The target is an archaeal 8-oxo-dGTP diphosphatase.

Target sequence: MTEDIEATKIVVAKALIRDDEGRFLVLRESEGRDKHTSGKWEIPGGRLKVGEDRYEAARREVKEELNIDVKDPQDVVRIEVESDHLVSCYIVAFGGFQGEPEIRLDEKHSEHRWVTADEFMELDWHSDAGYDIVPMKHLDDYLDRNNVY

Starting binder sequence: QIEEIFDELKKAAKDDGLSKEERRKIVRKAYKRFKEVLRSSSSSSSSSSLRFIESIILYLFAVFAQALANKSSKHREKAAEIFEKNLKEVLKQ

The two are predicted to dock like this:
């Protein structure tokens, strides 16, 4: 048993959003704020808040980042994201939208794109594996406060 | 066949002589091979569940390709270990 790989320090939830053609909705981070993440692509998502479950977090982040309301969570998986620090990541697929979505980006994102699987593979991703995150010194407290399972 | 793909990716992660683009190509080729292996061994499954799993696999390969292109040797090797763990967990689903 390797103790080094069991330590999960951050919990995030991300949303896989597809259109009727099967393309994926992806976001590009605004430039000039953080040289490590500036201009990189990601799927919508962010850290869980205290008392929030993974579905609530994914739905909230999509509303905040894109101004769209997703509904009917269909599937979820939990993965570890490749980095110097292990990050627990829930990826949630939703079955649809409330109303007709009109995308409006928040300040943190400069661009959105609907991409095919081939285009997805070619993007310059913002990856936790490619970005050093400040170590969480009190992992147990973090997990308790964020209700992580 | 899948273990061979993992072995090749780990070897690419260790090989400091490869360029960033060479590593990206290796991962993209591995992704295509992985999809072929899964398609040839899949006999019956829900199309929506299969579509979700395929999307997660795509995500894992895309993030891994970025990690191999941009990280130092130590971090690339760790990324390959985590990638293998994640992909095997997804396949249990």

All structures and outcomes here are model predictions, not experimental results.

## Variant 1: positions 28 and 49

At a quick pass, p.Arg28Ile/p.Ser49Lys is predicted to be binding-neutral. In binder helix 2, Arg28 packs against target Met121 and forms a salt bridge with target Glu122. Isoleucine keeps the Met121 contact but cannot pair charges, while Lys49 in binder helix 3 only grazes target Asp75. Binder Arg24 gains hydrogen bonds to the target backbone at Glu122 and Leu123, which may compensate. The starting design remains the parent.

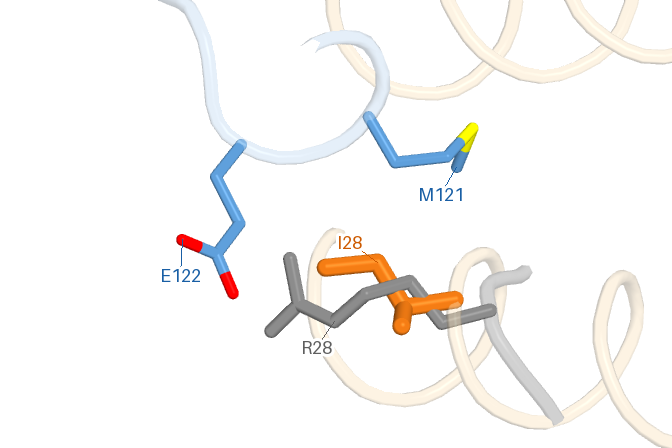
Close-up of p.Arg28Ile with target Met121 and Glu122, showing the old side chain in gray, the new one in orange and target residues in blue. Throughout, dashed lines are the polar contacts of just the one model drawn; the description keeps to bonds found in a majority of the models.

## Variant 2: positions 28 and 60

Introduce p.Arg28Leu/p.Leu60Tyr and you get a large decline in predicted binding. Leu28 also gives up the bridge to target Glu122. In binder helix 3, Tyr60 reaches target Val77 as well as Ile79, but the binder shifts, and its Gln66 loses target Asp124 and Trp125. Losing the bridge was tolerable in variant 1, so I suspect the bulky tyrosine, though neither mutation is tested alone.

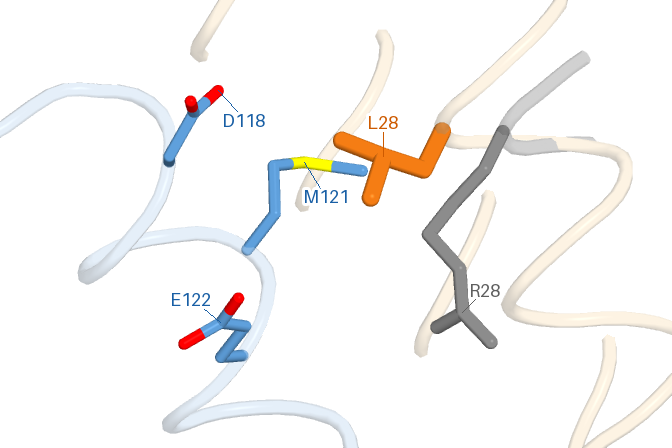
The p.Arg28Leu mutation with target Asp118, Met121 and Glu122.

## Variant 3: positions 28 and 63

If p.Arg28Ile/p.Val63Leu is tested, it is expected to come out level with the parent. In binder helix 3, Val63 hardly reaches target Ser127, whereas the longer leucine rests against it. Meanwhile, the bridge to target Glu122 goes, and binder Ile82 leaves target Glu82. Gains and losses may cancel, and the parent stays.

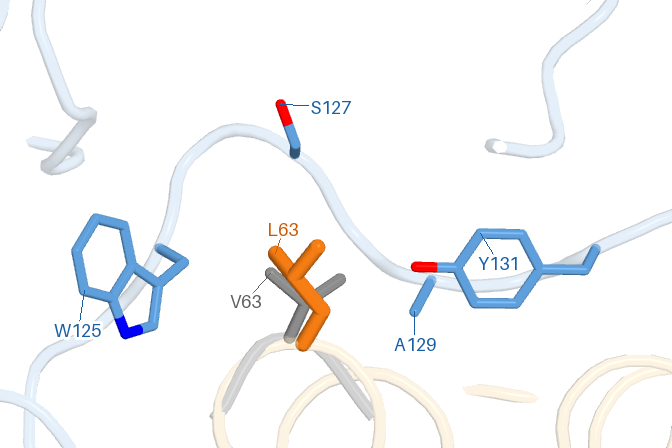
The p.Val63Leu mutation with target Trp125, Ser127, Ala129 and Tyr131.

## Variant 4: positions 56 and 63

Engineer p.Ile56Val/p.Val63Leu into the binder and the target is predicted to find it a tighter partner. Val56, in helix 3, keeps isoleucine's contacts with target Val77 and Ile91, and Leu63 now lies against target Trp125 and Ser127. Binder Phe52 trades target Leu16 for Ile91, and binder Tyr59 gains target Trp125. The smaller valine may let the helix settle, although retaining Arg28 could also explain the difference from variant 3. This becomes the parent.

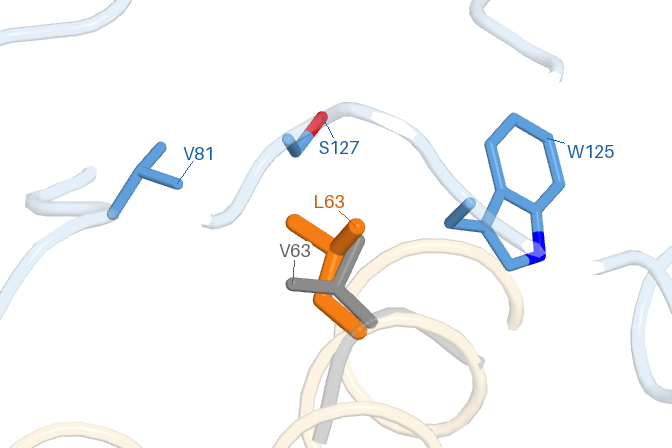
The p.Val63Leu mutation with target Val81, Trp125 and Ser127.

## Variant 5: positions 66 and 82

In the modelled complex, p.Gln66Asn/p.Ile82Val binds about as favorably as the parent. Asn66, in binder helix 3, loses glutamine's hydrogen bond to target Asp124 but retains the surrounding packing and the bond to the target Trp125 backbone. In binder helix 4, Ile82 only brushes target Glu80, while Val82 contacts target Glu82. A shorter amide at 66 seems adequate here, but the parent is unchanged.

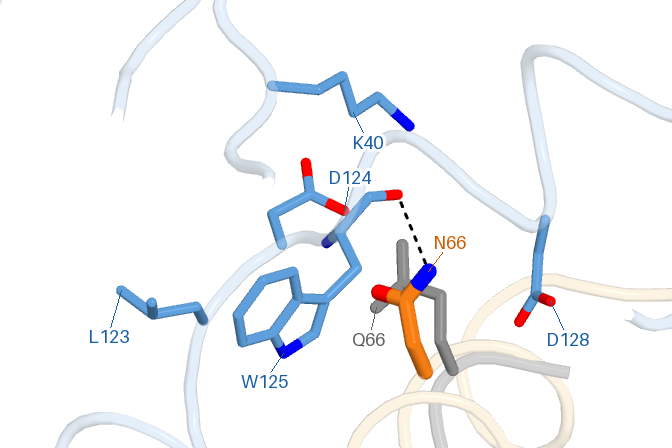
The p.Gln66Asn mutation with target Lys40, Leu123, Asp124, Trp125 and Asp128.

## Variant 6: positions 52 and 59

The pair p.Phe52Asn/p.Tyr59Asn greatly weakens predicted binding. In binder helix 3, Phe52 covers target strand residues Asp75, Val76, Val77, Ile91 and Ala93. Binder Tyr59 sits against target Ile43, Ile91, Phe120 and Trp125 and hydrogen-bonds to target Lys14 and Glu42. Of all this, the asparagines keep only Val76 and Phe120, adding a hydrogen bond to target Gln74. Small polar side chains probably cannot replace rings on such a hydrophobic surface.

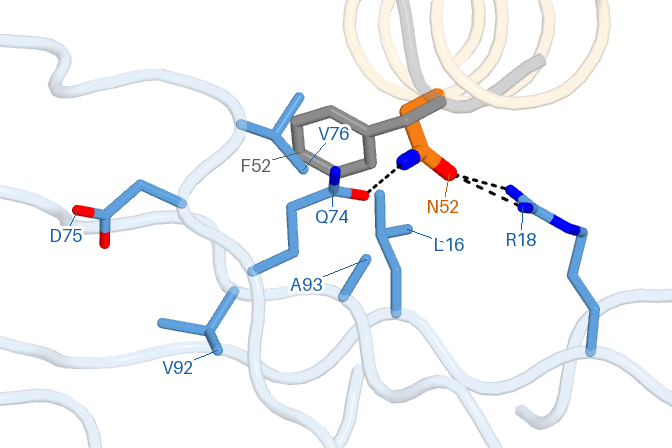
The p.Phe52Asn mutation with target Leu16, Arg18, Gln74, Asp75, Val76, Val92 and Ala93.

## Variant 7: positions 49 and 62

On a quick look, p.Ser49Tyr/p.Ala62Leu seems to hurt predicted binding badly. Tyr49, like serine, scarcely meets target Asp75. Ala62, in binder helix 3, nestles against target Phe120, Met121 and Trp125. Leucine there loses Met121, and binder Tyr59 loses target Lys14, Phe120 and Trp125. My inference is that leucine overfills a tight spot and disturbs its neighbor, though the tyrosine at 49 is not ruled out.

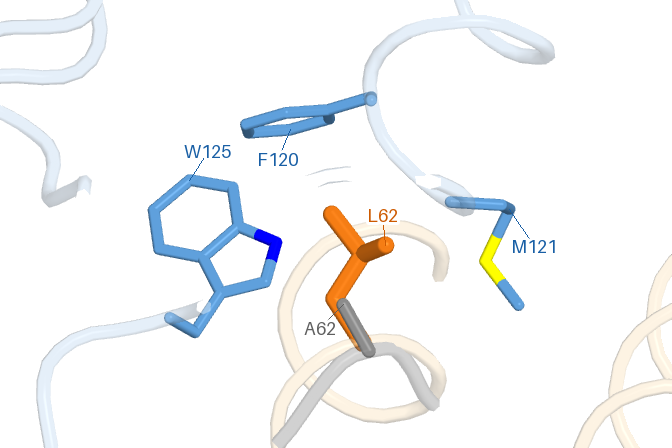
The p.Ala62Leu mutation with target Phe120, Met121 and Trp125.

## Variant 8: positions 32 and 52

Introduce p.Lys32Tyr/p.Phe52Tyr and you get no real shift in predicted binding. In binder helix 2, Lys32 has no lasting target contact, but Tyr32 packs against and hydrogen-bonds to target Asp118. Tyr52 keeps target Ala93 while exchanging phenylalanine's other partners for target Gln74 and Phe94. Binder Tyr59 loses target Lys14 and Trp125. This looks like an even trade, and neither mutation is kept.

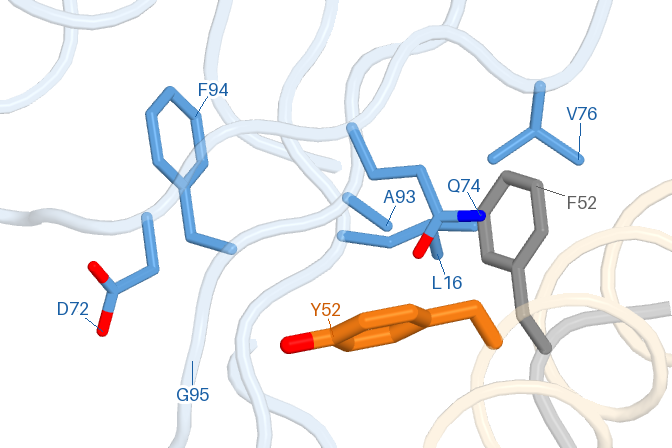
The p.Phe52Tyr mutation with target Leu16, Asp72, Gln74, Val76, Ala93, Phe94 and Gly95.

## Variant 9: positions 51 and 55

If p.Arg51Leu/p.Ser55Thr is tested, it is expected to finish far behind the parent. Both positions are in binder helix 3. Leu51 lies against target Arg18 as arginine does. Thr55 preserves serine's hydrogen bond to target Arg18 and its contact with target Phe24, and adds target Leu16. Binder Tyr59 loses its bond to target Lys14, but so it does in variant 8. The contacts do not explain a drop this large.

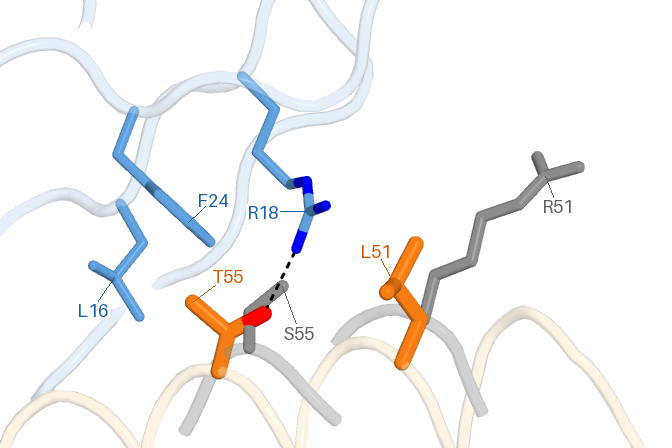
The p.Ser55Thr and p.Arg51Leu mutations with target Leu16, Arg18 and Phe24.

## Variant 10: positions 63 and 66

Put p.Leu63Ser/p.Gln66Leu into the binder and the target is predicted to find it a much looser partner. Ser63 gives up leucine's packing and only skims target Ser127 and Asp128. Leu66 contacts target Trp125 and Asp128, but its side chain cannot make glutamine's hydrogen bonds to target Asp124 and the Trp125 backbone. This polar loop probably needs both reach and a hydrogen-bonding partner.

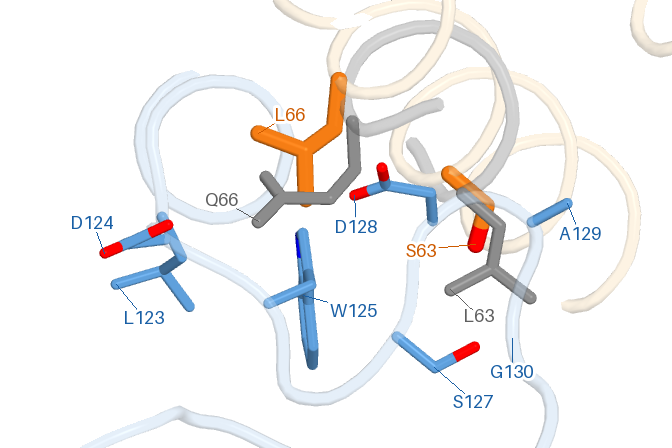
The p.Gln66Leu and p.Leu63Ser mutations with target Leu123, Asp124, Trp125, Ser127, Asp128, Ala129 and Gly130.

## Variant 11: positions 52 and 63

In the computed complex, p.Phe52Pro/p.Leu63Thr binds less favorably than the parent. Pro52 reaches only target Gln74 and Asp75, abandoning the hydrophobic strand residues, and proline can also distort a helix. Thr63 leaves target Trp125 and Ser127 and just grazes target Tyr131. New contacts from binder Leu50 and Phe64 apparently fail to make up the difference.

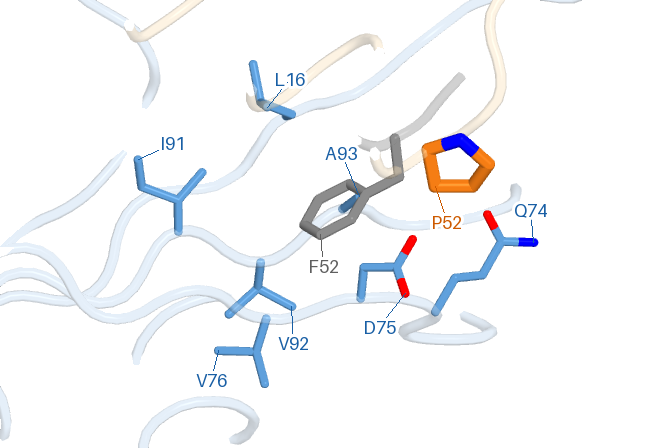
The p.Phe52Pro mutation with target Leu16, Gln74, Asp75, Val76, Ile91, Val92 and Ala93.

## Variant 12: positions 59 and 79

The combination p.Tyr59Gln/p.Ala79Gln sharply weakens predicted binding. Gln59 retains only target Phe120, losing tyrosine's other packing and its hydrogen bonds. In binder helix 4, Gln79 adds a bond to the target Glu82 backbone where alanine has no steady contact. Together with variant 6, this suggests that position 59 needs its ring, although both variants carry a second mutation.

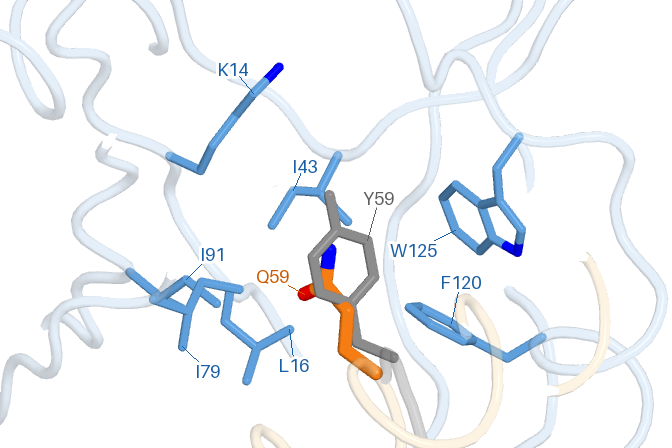
The p.Tyr59Gln mutation with target Lys14, Leu16, Ile43, Ile79, Ile91, Phe120 and Trp125.

## Variant 13: positions 61 and 63

At first pass, p.Phe61Leu/p.Leu63Gln seems to help predicted binding. Leu61, in binder helix 3, drops phenylalanine's contact with target Met121. Gln63 swaps leucine's packing for a hydrogen bond to target Ser127, contact with target Asp128 and a backbone-to-backbone bond with target Ala129. Binder Arg28 gains a salt bridge to target Asp118, and binder His75 bonds to target Asp128. Glutamine plausibly supplies polarity with the reach that serine and threonine lack, but Leu61 may contribute too. Both mutations go into the new parent.

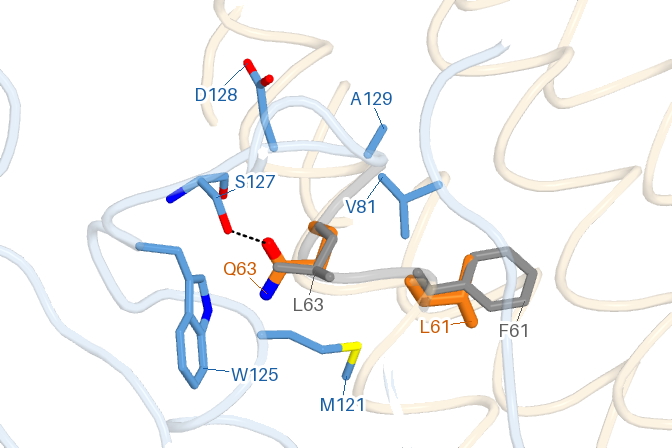
The p.Leu63Gln and p.Phe61Leu mutations with target Val81, Met121, Trp125, Ser127, Asp128 and Ala129.

## Variant 14: positions 49 and 82

Add p.Ser49Lys/p.Ile82Val and you get essentially no change in predicted binding. Lys49 forms a salt bridge with target Asp75, which serine hardly touches, and Val82 packs against target Ala129 just as isoleucine does. The bridge may be too exposed to water to add much. The parent stays.

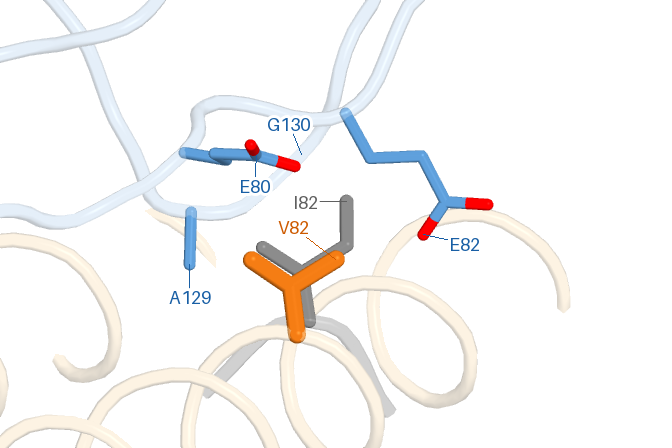
The p.Ile82Val mutation with target Glu80, Glu82, Ala129 and Gly130.

## Variant 15: positions 28 and 49

Tested on the current parent, p.Arg28Ile/p.Ser49Lys is expected to come out behind it. Lys49 again pairs with target Asp75, but Ile28 keeps only target Met121, forfeiting arginine's bridges to target Asp118 and Glu122. The same mutations are neutral in variant 1, where Arg28 bridges only to Glu122. Arginine has probably become more valuable as its contacts have grown.

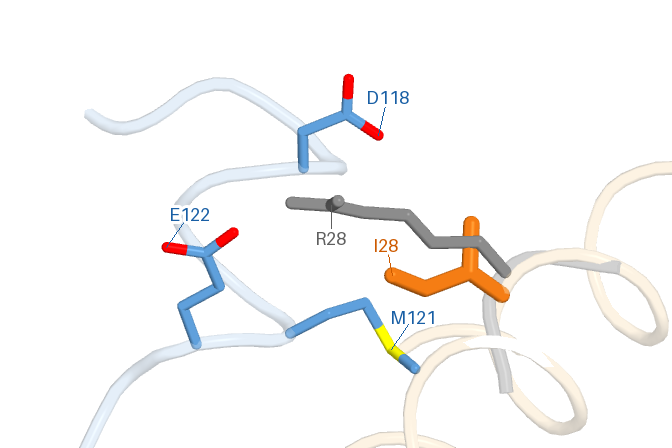
The p.Arg28Ile mutation with target Asp118, Met121 and Glu122.

## What the target wants

The best design overall is variant 13, which carries p.Ile56Val/p.Phe61Leu/p.Val63Gln relative to the start and is predicted to bind better, with a confidently modelled interface.

Final binder sequence: QIEEIFDELKKAAKDDGLSKEERRKIVRKAYKRFKEVLRSSSSSSSSSSLRFIESVILYLLAQFAQALANKSSKHREKAAEIFEKNLKEVLKQ

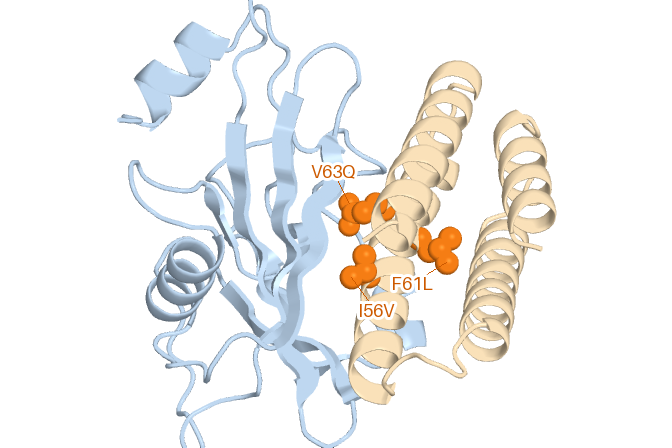
The whole final complex, with the target in pale blue, the binder in pale orange and side chains that differ from the start as orange spheres.

The predictions favor a hydrophobic center on binder helix 3. That means an aromatic ring at 52 and a compact valine at 56 over the target's Val77 and Ile91 region, and tyrosine at 59 to cover target Ile43, Ile91 and Phe120 while bonding to Lys14. Binder Leu58, never varied, sits against target Phe24, Phe120 and Met121, and a small alanine at 62 appears to suit the space beside target Phe120 and Trp125.

Around that center, they favor polar side chains with reach: glutamine at binder 63 and an amide at 66 for the target loop from Asp124 to Ala129, and arginine at 28 for target Asp118 and Glu122. Binder positions 49 and 82 look more forgiving.

The predictions argue against replacing the rings at binder 52 and 59 with smaller residues, adding bulk at 60 or 62, combining a short side chain at 63 with a nonpolar one at 66, or introducing Leu51 and Thr55 together. Every variant changes two positions, so these preferences are inferences from pairs.